The target is an SH3 domain-containing protein from Wallemia.

Target sequence: MDLNIKDFAYNSADERYRGVYSNVASSVKTMLYDFEPENESELGVKQGQLVFIVDEFTQGWVVARRFKWFNARDDYELESVQGIIPFSYIDWEFSL

Starting minibinder, 64 residues: EPILEIIDENTYILRSGDKEAIIERDKEKDIYYVNIGGLRFRFPNEDIREVLSIAAALLKALSQ

Computed backbone of the complex, before any changes:
């Protein structure tokens, strides 16, 4: 994903923001099914849960992080834990 | 491709077509918030680079 940077308050050549969007695997999707982890590398998810896809893993798996609903503030929050989930359990047609 | 507009050290806007994500830093708590598509996301443990990457993914996920 290419990004054009326009800095109204800062120089457009600012190195802090270079390459921020260049990741083919970076996407937000939802889960088609519940997934029960069998080991510590696997990420438990519920059907309909929003996930951030961090990277591809070995054939048939992706590395992901869960979004959780933060009821006290009515916000979503991205959890720090990463784990692998099955590629086929992800709704790749999802739109937010 | 989204366009990043840096308003100041606490405010960023990502735009793609007529869609936008508004990224704001709560200076007291040092937390980033992303408002997009009527939803609000909070990032207490991510730096601005991580937040912008995730915000771009959220913007891409927003349906036409």
């Amino acid at each position: 994903m290419d990004l054009n940077i326009k800095d109204f308050a800062y120089n457009s050549a600012d190195e802090r923001y270079r390459g921020v969007y260049s990741n083919v695997a970076s996407s937000v999707k939802t889960m088609l099914y519940d997934f029960e982890p069998e080991n510590e590398s696997e990420l438990g998810v519920k059907q309909g849960q929003l996930v951030f896809i961090v990277d591809e893993f070995t054939q048939g798996w992706v590395v992901a992080r869960r979004f959780k609903w933060f009821n006290a503030r009515d916000d979503y929050e991205l959890e720090s834990v990463q784990g692998i989930i099955p590629f086929s359990y992800i709704d790749w047609e999802f739109s937010l | 491709e989204p366009i990043l507009e840096i308003i100041d050290e606490n405010t960023y806007i990502l735009r793609s077509g007529d869609k936008e994500a508004i990224i704001e830093r709560d200076k007291e708590k040092d937390i980033y918030y992303v408002n997009i598509g009527g939803l609000r996301f909070r990032f207490p443990n991510e730096d601005i680079r991580e937040v912008l990457s995730i915000a771009a993914a959220l913007l891409k996920a927003l349906s036409q």

All structures and effects on binding described here are computed estimates, and none has been tested experimentally.

The first candidate changes R to Y at position 42, in strand 5 of the binder, and ranks far worse than the starting sequence, which remains the working design. The arginine lies against target F70 and D75 and forms a salt bridge with target E77, while its backbone pairs with that of target Y76. With tyrosine, the binder cannot be placed reliably, possibly because a neutral ring cannot replace a positive charge beside these acidic residues.

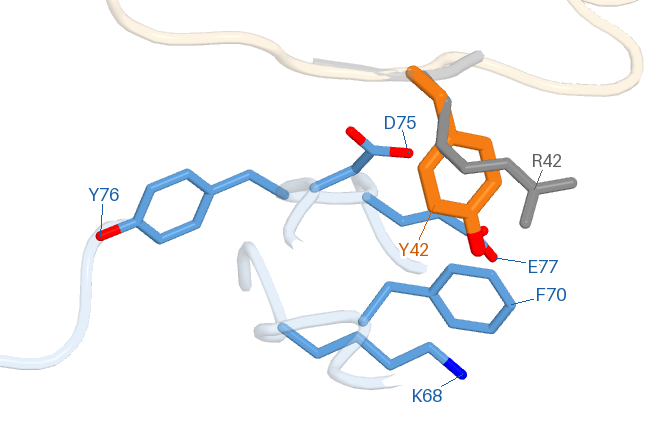
R to Y at position 42, overlaid on the earlier pose, with the old side chain in gray, the new one in orange, and target F70, D75, Y76 and E77 in blue. Dashes in these pictures mark polar contacts in a single prediction; the text goes by what most predictions agree on, which may be fewer bonds.

Substituting F to Y at position 41, on the same strand, is predicted to weaken binding greatly. The phenylalanine sits among target L50, F67 and Y76, and the candidate has no dependable binding mode. The added hydroxyl is probably hard to accommodate in this hydrophobic patch, for lack of either room or a hydrogen-bond partner.

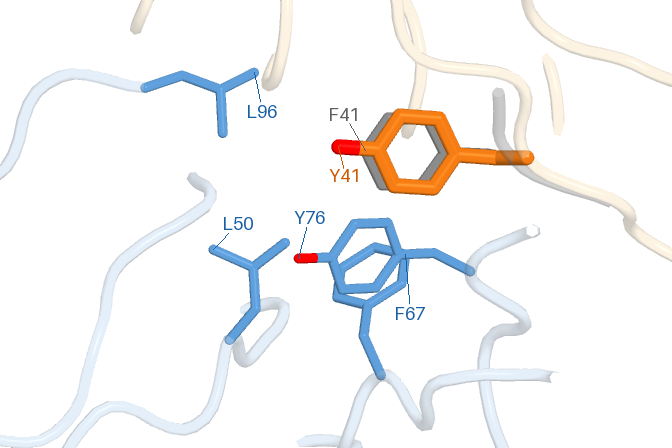
F to Y at position 41, overlaid on the earlier pose beside target L50, F67, Y76 and L96.

With A to M at position 57, in the binder's helix, predicted affinity is lower. Methionine keeps the alanine's contacts with target S27 and F52 and adds target V24 and S26, but binder L39 loses target Y76, and binder R42 moves from target F70 to R73. The bulkier side chain may gain its local contacts at the expense of the fit along strand 5.

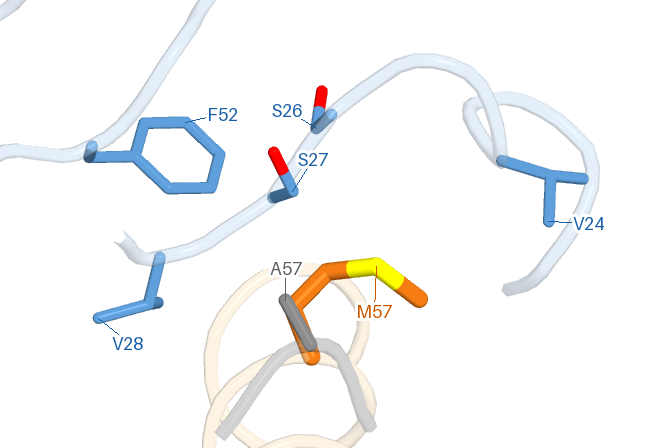
A to M at position 57, with target V24, S26, S27 and F52.

Changing R to E at position 40, in strand 5, gives a large predicted loss. The arginine, although close to the like-charged target R73, forms a salt bridge with target D75 and pairs through its backbone with target Y76. The glutamate candidate yields no reliable complex, plausibly because it gives up the arginine's contact and sets a negative charge beside target D75.

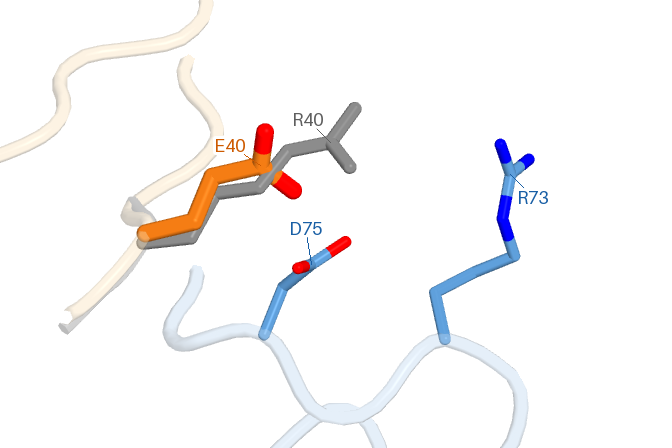
R to E at position 40, overlaid on the earlier pose near target R73 and D75.

The substitution A to S at position 61, at the end of the helix, is predicted to strengthen binding. Serine retains the alanine's backbone hydrogen bond with target L96, rests against target V28 and L96, and adds a hydrogen bond to the V28 backbone. Binder K60 also gains one to the backbone of target S26. A small hydroxyl seems well suited to the main-chain groups available here, and S61 enters the working design.

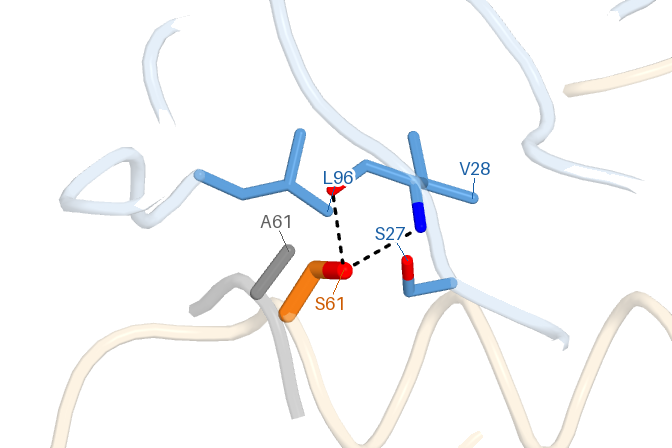
A to S at position 61, with target S27, V28 and L96.

A candidate with L to R at position 58, in the helix, ranks far below the updated working design. The leucine makes a hydrophobic contact with target V28, and with arginine the binder's placement becomes uncertain. Burying a charge against this nonpolar surface is a likely cost.

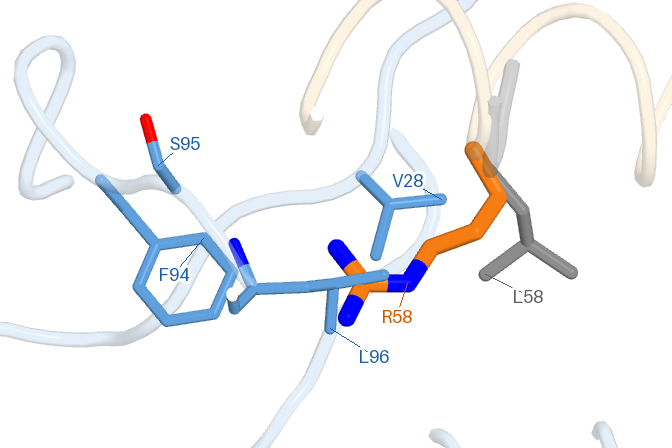
L to R at position 58, overlaid on the earlier pose beside target V28, F94, S95 and L96.

Exchanging L to V at position 62, in the loop after the helix, brings a predicted gain. Leucine only grazes target L96, whereas valine settles against it. The shorter, branched side chain may fit more closely against the target's C-terminal residue. The working design now carries S61 and V62.

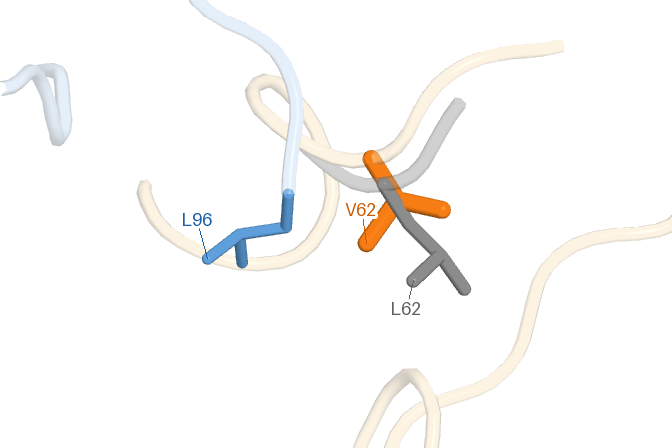
L to V at position 62, with target L96.

Made in this new background, R to E at position 40 is again predicted to destabilize the complex severely. Here the arginine keeps its contact with target D75 and its backbone bond with target Y76, but shows no salt bridge. Glutamate once more leaves the binding mode unresolved, which suggests that the cost goes beyond one ion pair and may include repulsion from target D74 and D75.

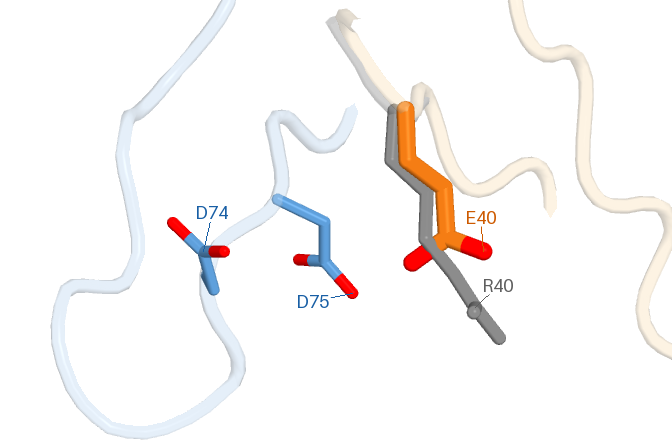
R to E at position 40, overlaid on the earlier pose near target D74 and D75.

Predicted affinity is much lower for R to E at position 42, in strand 5. In the working design, this arginine lies along target R73 and D75 and forms a salt bridge with target E77. Reversing its charge could relieve repulsion from R73, yet no trustworthy complex emerges. Both tyrosine and glutamate remove the positive partner of target E77, so that pairing may matter more.

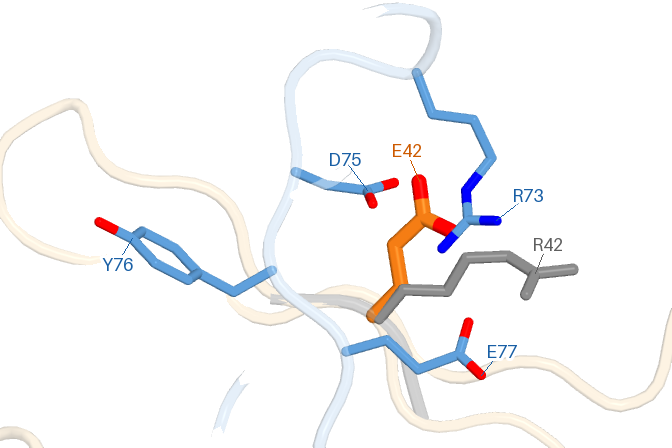
R to E at position 42, overlaid on the earlier pose with target R73, D75, Y76 and E77.

The candidate carrying R to N at position 40 ranks far worse. Asparagine preserves the contact with target D75 and the backbone bond with target Y76, and adds a hydrogen bond to D75 and a backbone bond with target D74. These contacts do not explain the loss. Together with the glutamate results, it suggests a preference for arginine's length or positive charge along this acidic strand.

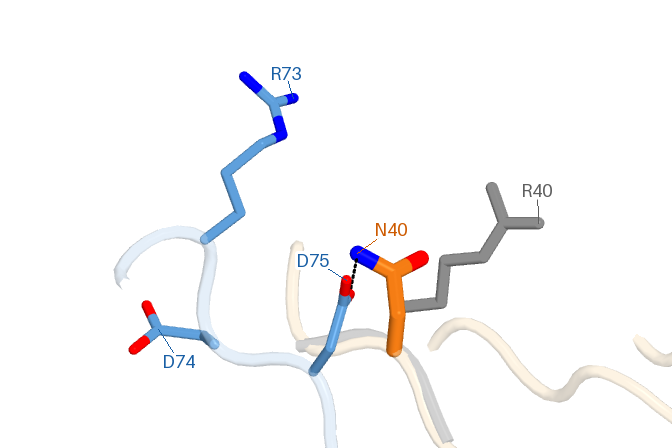
R to N at position 40, with target R73, D74 and D75.

Changing E to V at position 5, in strand 1, leaves predicted affinity about the same. Glutamate only brushes target F8, A9 and Y10, and valine is just as marginal against target L3, although binder Y12 gains a contact with target Y17. The position appears peripheral, and the working design keeps E5.

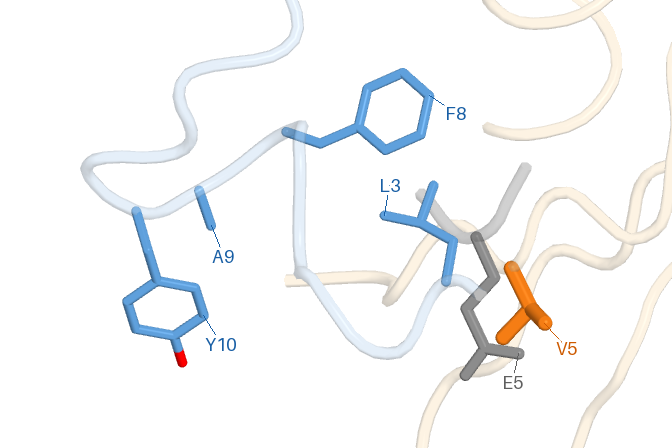
E to V at position 5, with target L3, F8, A9 and Y10.

With E to L at position 50, in the helix, the ranking is essentially unchanged. Glutamate has no persistent partner, while leucine reaches target F52. Among other rearrangements, binder A57 loses target S26 and F52, and binder L39 trades target Y76 for L96. The gains and losses may cancel, and the substitution is not kept.

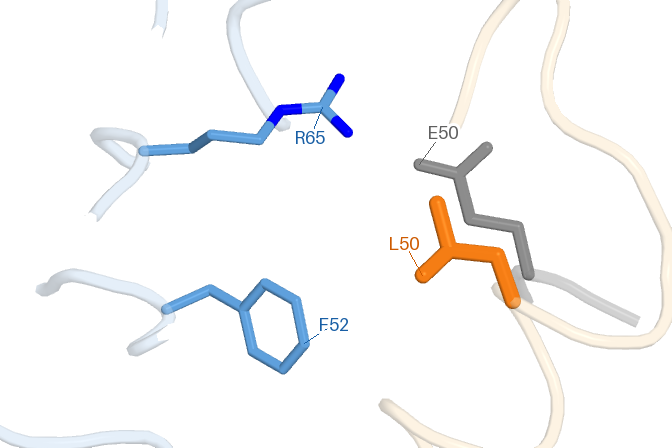
E to L at position 50, with target F52 and R65.

Substituting S to Y at position 53, also in the helix, is predicted to stabilize the complex. Serine makes only glancing contact with target V20, whereas tyrosine lies against target V24, S26 and F52 and hydrogen-bonds to S26. Binder L4, I6 and R49 gain contacts with target Y21, A13 and Y17, respectively, while binder A57 loses target S27. The ring probably fills space that serine leaves open, with its hydroxyl suiting the partly polar loop. Y53 joins S61 and V62 in the working design.

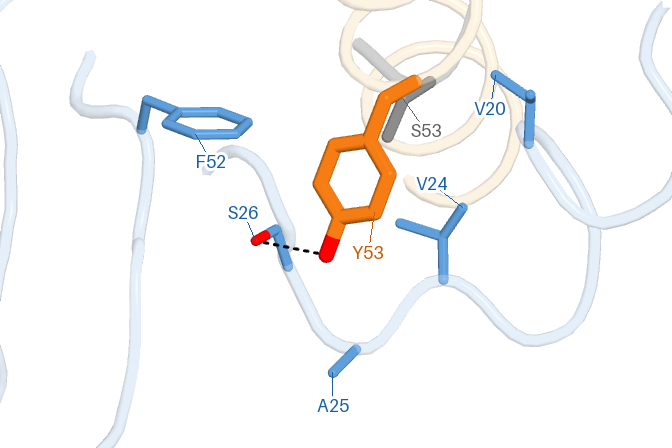
S to Y at position 53, with target V20, V24, S26 and F52.

A large predicted loss follows I to Q at position 6, in strand 1. Isoleucine rests on target A13 and Y17, but glutamine finds no lasting contact. The binder shifts, so that its L4 leaves target Y17 and Y21 and its L14 also leaves Y21. A polar amide seems unable to hold this hydrophobic cluster together.

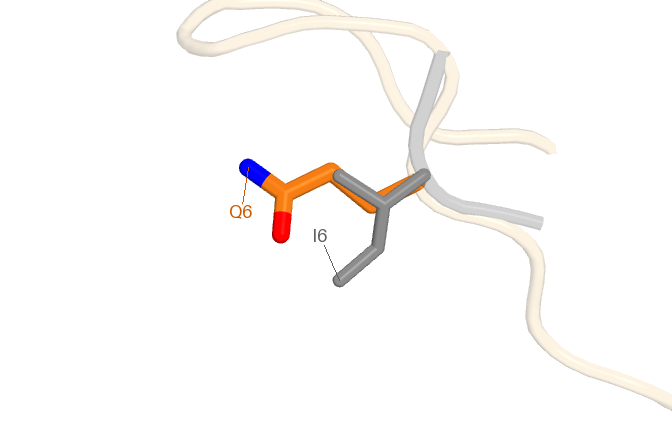
I to Q at position 6, with the old binder overlaid on the new pose and no target residue near enough to be drawn.

The candidate with E to D at position 5 ranks worse. Neither side chain engages the target consistently, so direct contacts do not account for the result. Elsewhere, binder I6, R49 and Y53 lose target A13, Y17 and V24, respectively, although new contacts form with target N23 and S27. Since valine is tolerated here in an earlier background, aspartate's poor tendency to form strands is one possible cause.

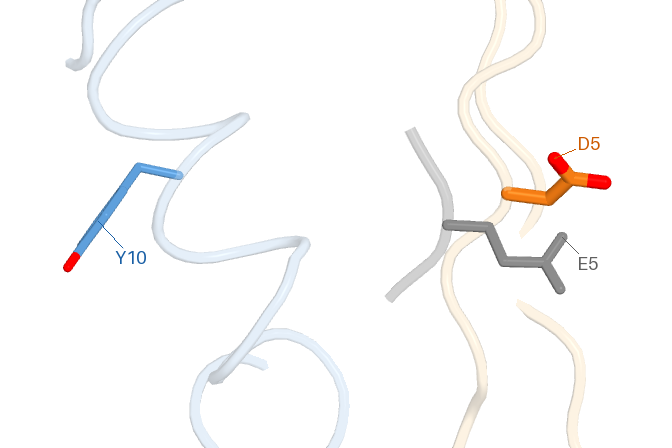
E to D at position 5, with target Y10.

Changing S to G at position 61, at the helix end, is predicted to weaken binding sharply. Glycine keeps the backbone bond with target L96 but loses the hydrogen bond to target V28 and the close contact with both residues. The binder also shifts, and its L4 and I6 lose contacts in strand 1. The results with alanine and glycine both point to a role for the serine hydroxyl, and glycine may additionally loosen the helix.

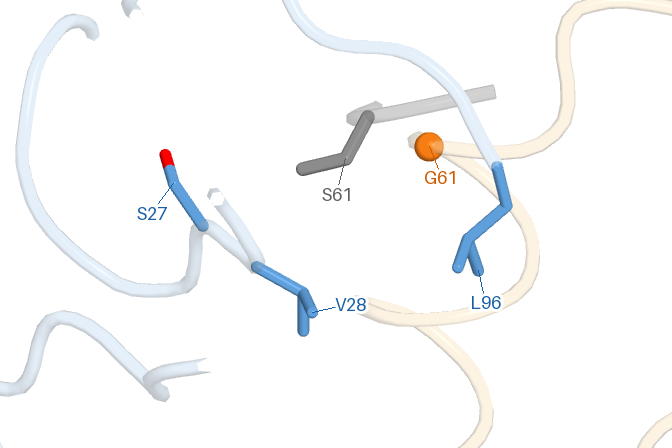
S to G at position 61, with target S27, V28 and L96.

For I to R at position 54, in the helix, predicted affinity is far lower. Isoleucine sits against target F52, and the arginine candidate cannot be positioned with confidence. A long, charged side chain probably suits this hydrophobic site poorly, particularly with target R65 nearby.

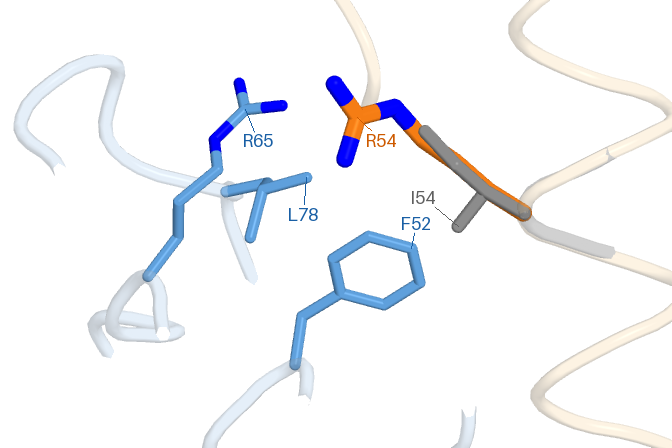
I to R at position 54, overlaid on the earlier pose beside target F52, R65 and L78.

The best design overall combines S to Y at position 53, A to S at position 61 and L to V at position 62. It ranks far better than the starting sequence, and its interface is predicted with confidence.

Final sequence: EPILEIIDENTYILRSGDKEAIIERDKEKDIYYVNIGGLRFRFPNEDIREVLYIAAALLKSVSQ

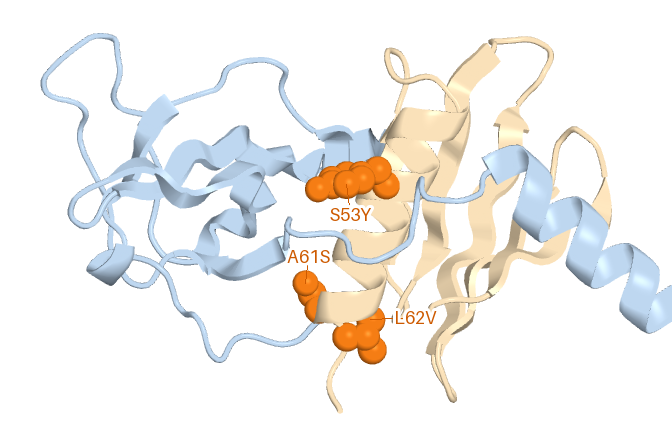
The whole final complex, with the target in pale blue, the binder in pale orange and the side chains that differ from the start as orange spheres.

Against this target, the predictions favor a binder strand that pairs with the backbone of target Y76, with arginines at positions 40 and 42 beside target D75 and E77 and phenylalanine at 41 among target L50, F67 and Y76. They also favor nonpolar side chains at binder position 6 against target A13 and Y17, at 54 against target F52, and at 58 against target V28. The predicted gains come from the helix and the loop after it: a tyrosine at 53 that spans target V24, S26 and F52, a serine at 61 that bonds to the target backbone, and a compact valine at 62 against target L96.

The predictions disfavor replacing either strand arginine with the neutral or acidic residues tried, adding a hydroxyl at binder position 41, and placing polar or charged groups at 6, 54 or 58. They also count against methionine at 57, glycine at 61 and aspartate at 5. Added contacts alone do not ensure higher predicted affinity, as the candidates at positions 40, 50 and 57 show, so each substitution is best judged by its modeled effect on the whole interface.